# Mutating a nanobody against MOB kinase activator 3B-like

The target is MOB kinase activator 3B-like, from Bilateria, possibly a single domain of it: MWQMAAKVRGVPFPRNFLQICKKILCRLFRVFVHVYIHHFDRVIVMGAEAHVNTCYKHFYYFVTEMNLIDRKELEPLKEMTSRMCH

The starting binder is a nanobody: QVQLQESGGGLVQPGGSLRLSCAASGSISNILGMGWYRQTPGNQRELVATIISSGRTNYADSLKGRFTISRENAENTVYLQMNSLKPEDTAIYYCKYVLRDRYYPFRYYWGQGTQVTVSS

Structure prediction before any mutation:
């Protein structure tokens, strides 16, 4: 997947590029976890529920379709994800 | 398991008022927020108002200050005072509770809805 993007540009990615991407995306997931666990009441009062949920859905589909996150890392929001992306 | 019961809907003339209430029963624990939504035929449910445990509120912009959400802490009840009602306020009104439990960041619970009809 990322190798195909590098082919189009004619420059190979660093060997650790995929590992770096996975690390960044895992950290982004932990931001979602933090927001949902600790700040969801603030999301509700801002009227931002739908926007935050849509952002999480797009993140989830992106990282799973591109195989950019270990599925074990998604466990903290497994039940929420099932209801939301069902 | 949580059960939500709406009441206070009905038929009212334009310019009139209604007070909706939504009582929650069952295993009520950490309430993050409560709210009211409404739905007209052919449309998605739209936000009317929310209130969180701190008492902070949020309203849909289109209501122009006609509606007020409030809560009764001791009875797990949320209210919607609707004033200066217009025919376009005709809809099914749903209450929603947002709860947290030990295993999930949040869960939504919806009432069955109460019809509000404003006759022109």
């Amino acid at each position: 997947m990322w190798q195909m993007a590098a082919k189009v540009r004619g420059v190979p990615f660093p060997r650790n590029f995929l590992q770096i991407c996975k690390k960044i995306l895992c950290r982004l997931f932990r931001v979602f976890v933090h927001v949902y666990i600790h700040h969801f009441d603030r999301v509700i009062v801002m009227g931002a529920e739908a926007h935050v949920n849509t952002c999480y859905k797009h993140f989830y589909y992106f990282v799973t379709e591109m195989n950019l996150i270990d599925r074990k890392e998604l466990e903290p929001l497994k039940e929420m994800t099932s209801r939301m992306c069902h | 398991q949580v059960q939500l019961q709406e009441s206070g809907g009905g038929l009212v003339q334009p310019g009139g008022s209604l007070r909706l209430s939504c009582a929650a029963s069952g295993s009520i624990s950490n309430i993050l927020g409560m709210g009211w939504y409404r739905q007209t035929p052919g449309n998605q449910r739209e936000l009317v108002a929310t209130i969180i445990s701190s008492g902070r509120t949020n309203y849909a912009d289109s209501l122009k200050g006609r509606f007020t959400i409030s809560r009764e802490n001791a009875e797990n009840t949320v209210y919607l005072q609707m004033n200066s009602l217009k025919p376009e306020d005709t809809a099914i009104y749903y209450c929603k509770y947002v709860l947290r439990d030990r295993y999930y960041p949040f869960r939504y619970y919806w009432g069955q809805g109460t019809q509000v009809t404003v006759s022109s």

The site is mostly helical. Target Tyr36, Ile37, Phe40, Ile44 and Val45 offer hydrophobic surface, Glu49 and Asn53 offer polar groups, and another helix contributes Glu79, Met80, Arg83 and Met84. Numbering runs sequentially along each chain, without an antibody scheme. All structures and binding effects here are computed rather than measured.

## Y108G

Q: What happens when binder Tyr108, in CDR3, becomes glycine?

A: Predicted affinity falls. The tyrosine hydrogen-bonds to target Glu49 and Asn53, and glycine has no side chain to do so. That loss is a likely cause, although the variant cannot be placed reliably on the target.

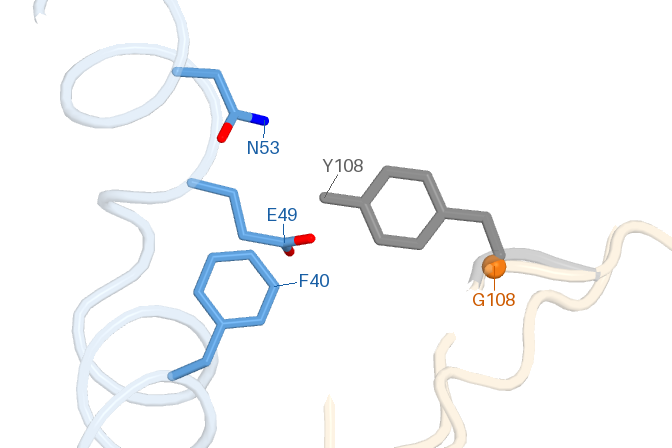
Y108G overlaid on the earlier pose, with the old side chain gray, the new residue orange and target Phe40, Glu49 and Asn53 blue. These views use one predicted model apiece and draw its polar contacts as dashes; some don't hold up in repeat predictions, and the text doesn't count them.

## Y108W

Q: How does tryptophan fare at the same position?

A: It is expected to hurt. No dependable binding geometry emerges. Tryptophan is aromatic but bulkier and lacks tyrosine's hydroxyl, so a ring alone seems insufficient beside target Glu49 and Asn53.

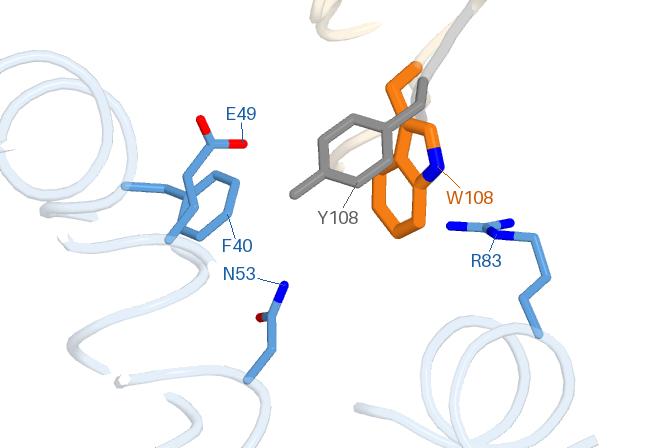
Y108W overlaid on the earlier pose, with target Phe40, Glu49, Asn53 and Arg83.

## T50W

Q: What follows from replacing binder Thr50, in CDR2, with tryptophan?

A: The variant is predicted to bind worse. The small threonine rests against target Ile44. A large indole may not fit there, though the modelled complex is too uncertain to show a clash.

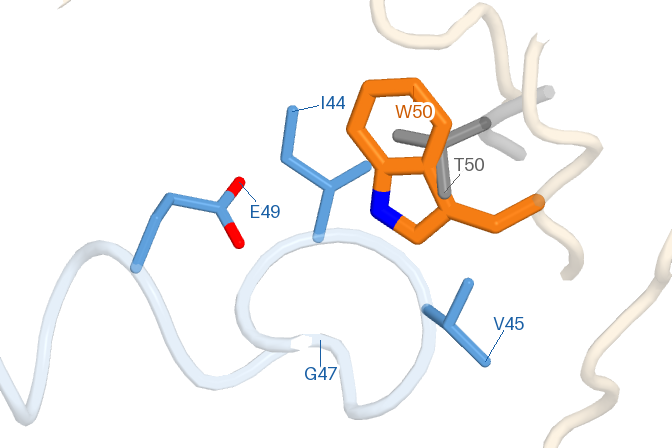
T50W with target Ile44, Val45, Gly47 and Glu49.

## Y108K

Q: What does lysine do in place of binder Tyr108?

A: Predicted affinity falls. Lysine could in principle pair with target Glu49, but no trustworthy arrangement is found. A flexible, charged chain apparently cannot replace the tyrosine and its hydrogen bonds.

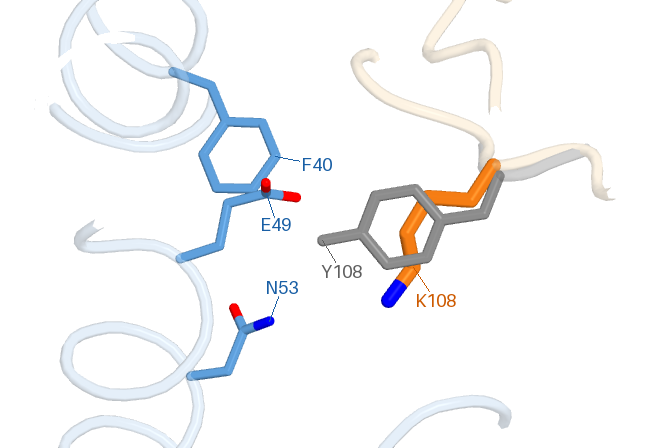
Y108K overlaid on the earlier pose, with target Phe40, Glu49 and Asn53.

## K96R

Q: What if binder Lys96, in CDR3, becomes arginine?

A: This is expected to help, and the variant replaces the starting design as the running best. Both residues form a salt bridge with target Glu49. Arginine's broader charged group may suit this geometry, but the contacts do not explain the gain.

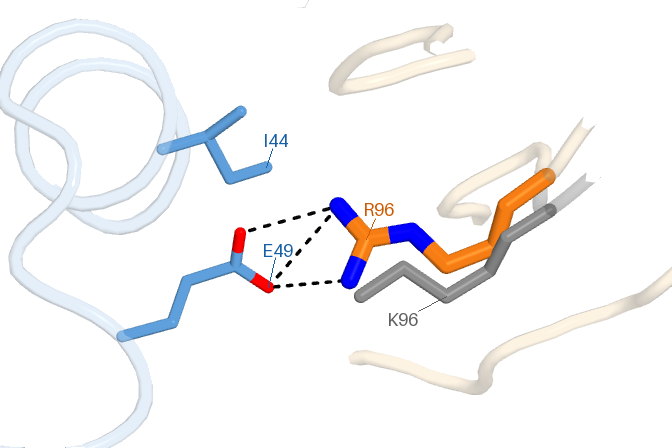
K96R with target Ile44 and Glu49.

## R107Q

Q: With Arg96 carried forward, how does glutamine compare with binder Arg107 in CDR3?

A: Predicted affinity is about the same, so Arg107 stays. In the running best it lies near target Arg83, another positive charge. Glutamine removes that pairing and rests against Arg83, which suggests that relieving the repulsion is not enough by itself.

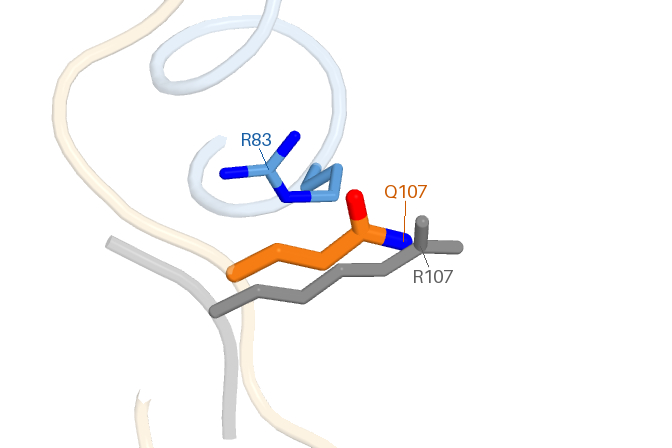
R107Q with target Arg83.

## I52L+T57I

Q: In binder CDR2, what comes of changing Ile52 to leucine and Thr57 to isoleucine?

A: The variant is predicted to bind far worse. Ile52 sits against target Asp41, Ile44 and Val45, while Thr57 only grazes Val45. Leucine's different branching may spoil that fit, but the new placement is uncertain and neither mutation can be blamed alone.

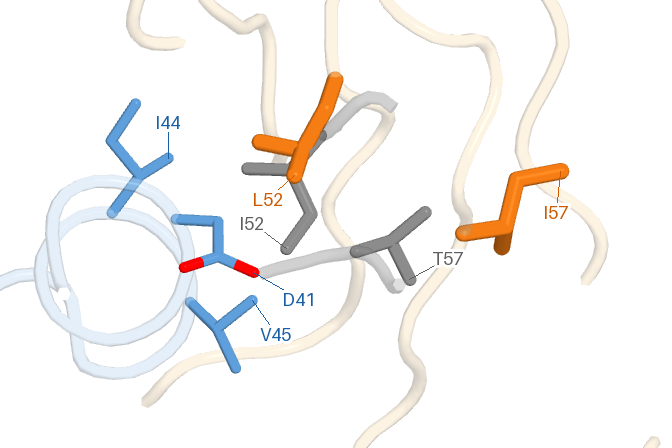
I52L+T57I with target Asp41, Ile44 and Val45.

## G33L+I52W

Q: What about leucine for binder Gly33, in CDR1, together with tryptophan for Ile52?

A: Predicted affinity falls sharply. Gly33 just reaches target Ile44, which Ile52 also contacts. Both mutations add bulk and may crowd this patch, but no reliable complex confirms it, and their effects cannot be separated.

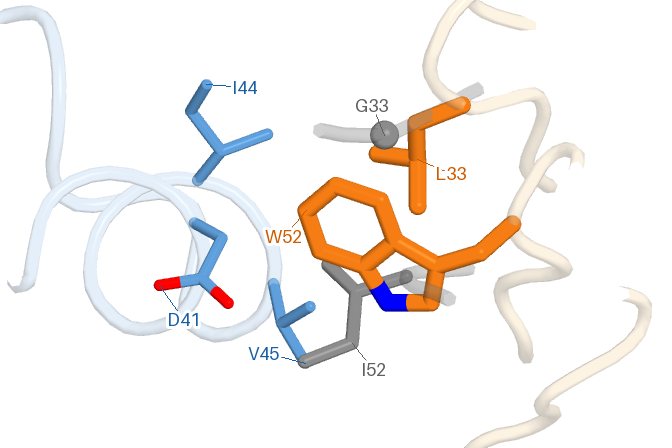
G33L+I52W with target Asp41, Ile44 and Val45.

## V98Y

Q: How does the design respond when binder Val98, in CDR3, becomes tyrosine?

A: This is expected to hurt greatly. Valine nestles against target Phe40 and Ile44. The variant has no well-defined placement, plausibly because tyrosine is too large for that space.

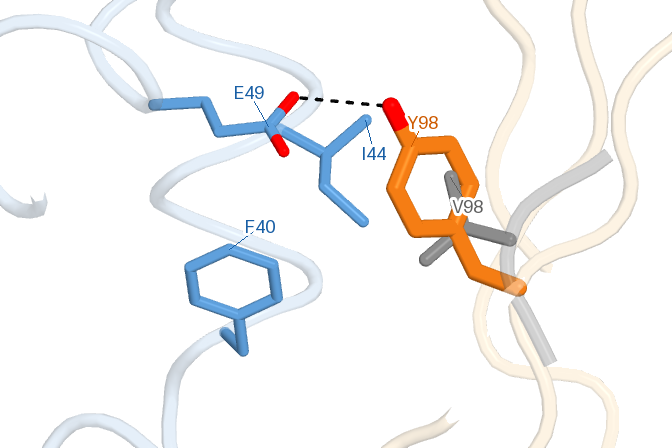
V98Y with target Phe40, Ile44 and Glu49.

## P105L+R107I

Q: In binder CDR3, what results when Pro105 becomes leucine and Arg107 becomes isoleucine?

A: Predicted affinity rises sharply, and both mutations join the running best. Pro105 contacts target Tyr36, Ile37 and Met80, whereas Leu105 lies against Met80, Arg83 and Met84. Methionines are good hydrophobic partners for leucine. Ile107 makes no consistent target contact, but it removes the positive charge near Arg83.

The whole binder also shifts. Its Leu32 gains contact with target Ile44, and its Thr50 moves from Ile44 to Val45, hydrogen-bonding to that residue's backbone. Binder Val98 loses its packing against target Phe40, as does binder Arg100 against Ile37. The gain may reflect this broad rearrangement, and neither mutation can take sole credit.

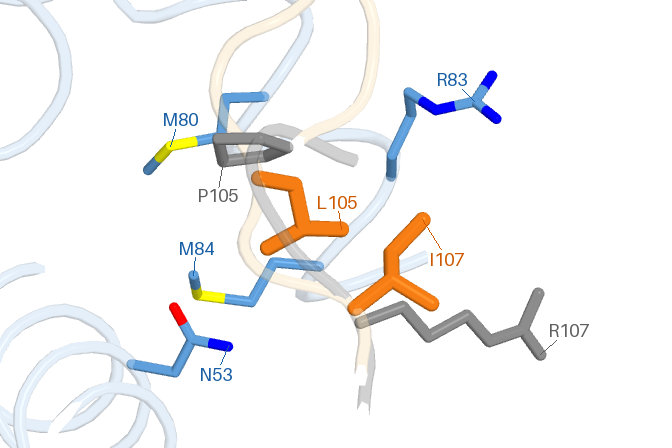
P105L+R107I, with the old binder overlaid on the new pose, beside target Asn53, Met80, Arg83 and Met84.

## T57E

Q: What is the effect of glutamate at binder Thr57?

A: The variant is predicted to bind worse. Either residue only brushes target Val45. Binder Arg56 also ceases to lie near target Arg42, which should if anything be favorable, so the contacts leave this result unexplained.

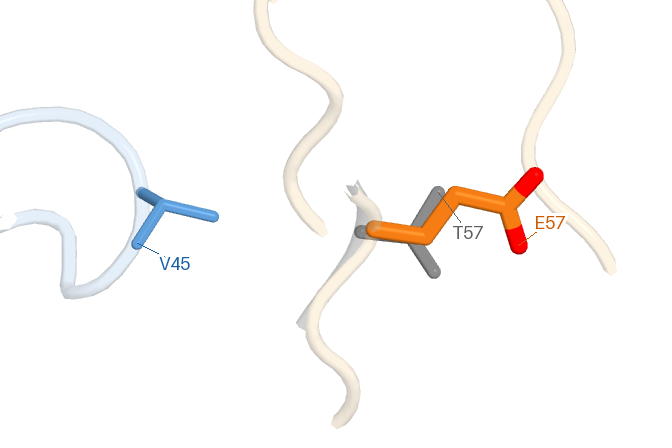
T57E with target Val45.

## V98Q

Q: What if binder Val98 becomes glutamine?

A: Predicted affinity falls steeply. Valine now lies against target Ile44 and Glu49, and the variant cannot be positioned with confidence. Glutamine and tyrosine are both larger and more polar than valine, suggesting a preference for a compact hydrophobic residue.

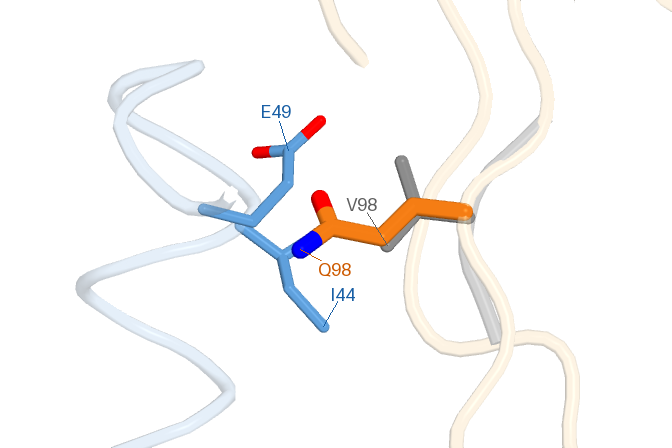
V98Q overlaid on the earlier pose, with target Ile44 and Glu49.

## Y108T

Q: How does threonine do in place of binder Tyr108?

A: It is expected to hurt badly. In the shifted pose, tyrosine leans on target Glu49 and Ala50. Threonine keeps a hydroxyl but probably lacks the reach, though its contacts are uncertain. The substitutions here together suggest that tyrosine's combination of ring, length and hydroxyl matters.

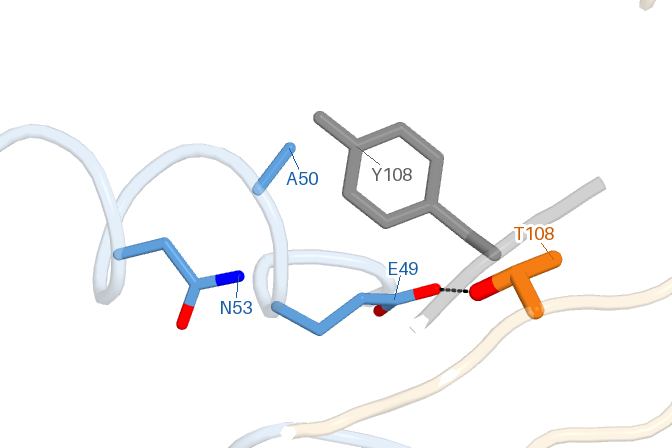
Y108T with target Glu49, Ala50 and Asn53.

## R96K

Q: What happens when binder Arg96 returns to lysine?

A: Predicted affinity rises, making this variant the running best. Lysine keeps the salt bridge with target Glu49 and loses arginine's additional packing against it, so the contacts do not account for the gain. Since arginine was favored before the shift, the preferred length and shape may depend on the pose.

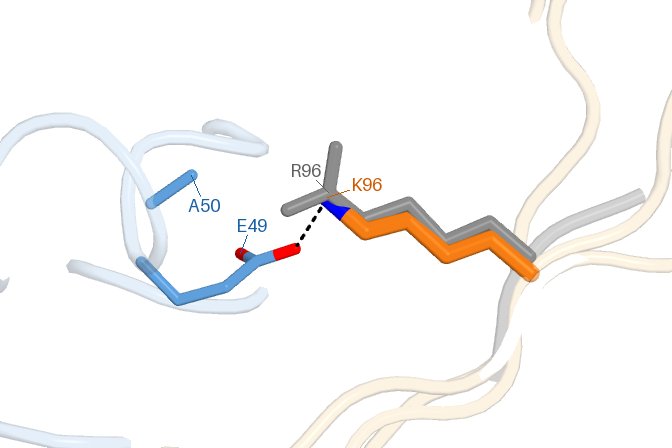
R96K with target Glu49 and Ala50.

## Y104V

Q: What follows when binder Tyr104, in CDR3, becomes valine?

A: The variant is predicted to bind worse. Tyrosine contacts target Ile37, while valine meets Met80 instead, and binder Arg100 loses its hydrogen bond to the Ile37 backbone. The larger ring may help hold the loop against that helix.

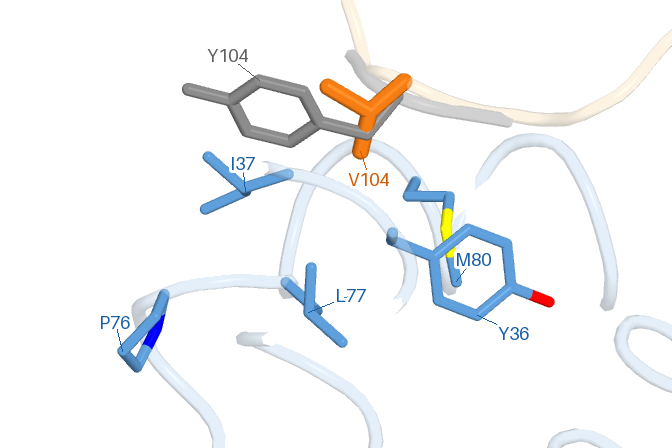
Y104V with target Tyr36, Ile37, Pro76, Leu77 and Met80.

## R56K

Q: How does lysine compare with binder Arg56, in CDR2?

A: Predicted affinity is essentially unchanged, and Arg56 stays. Arginine rests on target Val45 but lies near the positive Arg42. Lysine avoids that charge and only skims Val45, so the two effects may cancel.

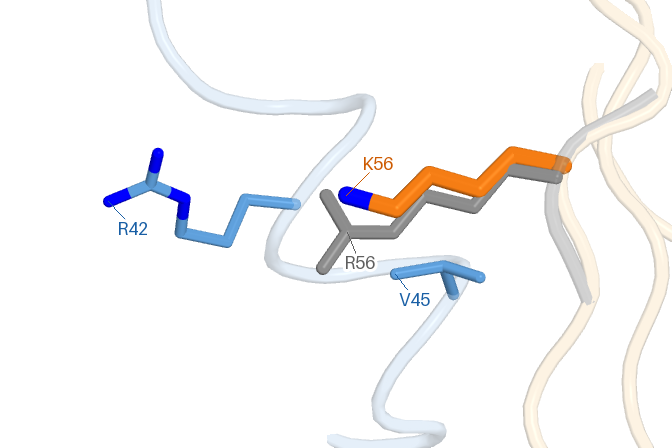
R56K with target Arg42 and Val45.

## The overall best design

The best design carries P105L+R107I, with Lys96 restored. It is predicted to bind far better than the start, and its interface is modelled with confidence.

Its sequence is: QVQLQESGGGLVQPGGSLRLSCAASGSISNILGMGWYRQTPGNQRELVATIISSGRTNYADSLKGRFTISRENAENTVYLQMNSLKPEDTAIYYCKYVLRDRYYLFIYYWGQGTQVTVSS

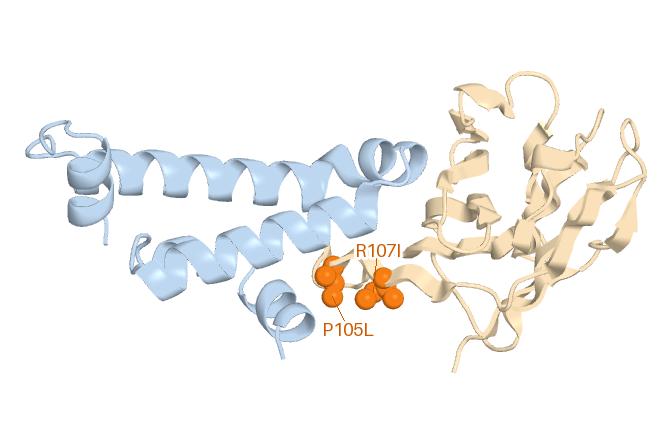
The final complex, with the target pale blue, the binder pale orange and the P105L+R107I side chains as orange spheres.

## What this target wants

The predictions favor compact side chains against target Phe40, Ile44 and Val45, supplied by binder Leu32, Thr50, Ile52 and Val98. Target Glu49 pairs with a positive residue at binder position 96, preferably lysine in the final pose, and tyrosine is favored at 108.

Elsewhere in CDR3, they favor Leu105 against target Met80 and Met84, in combination with Ile107, and Tyr104 against target Ile37. Although never mutated, binder Phe106 spans much of the modelled site, Arg100 bonds to the target backbone, and Asp101 forms a salt bridge with target Arg83.

The predictions argue against tryptophan at binder position 50, larger polar residues at 98, glutamate at 57, valine at 104 and replacing Tyr108. Ile52 also seems worth keeping, though it was only changed alongside other residues.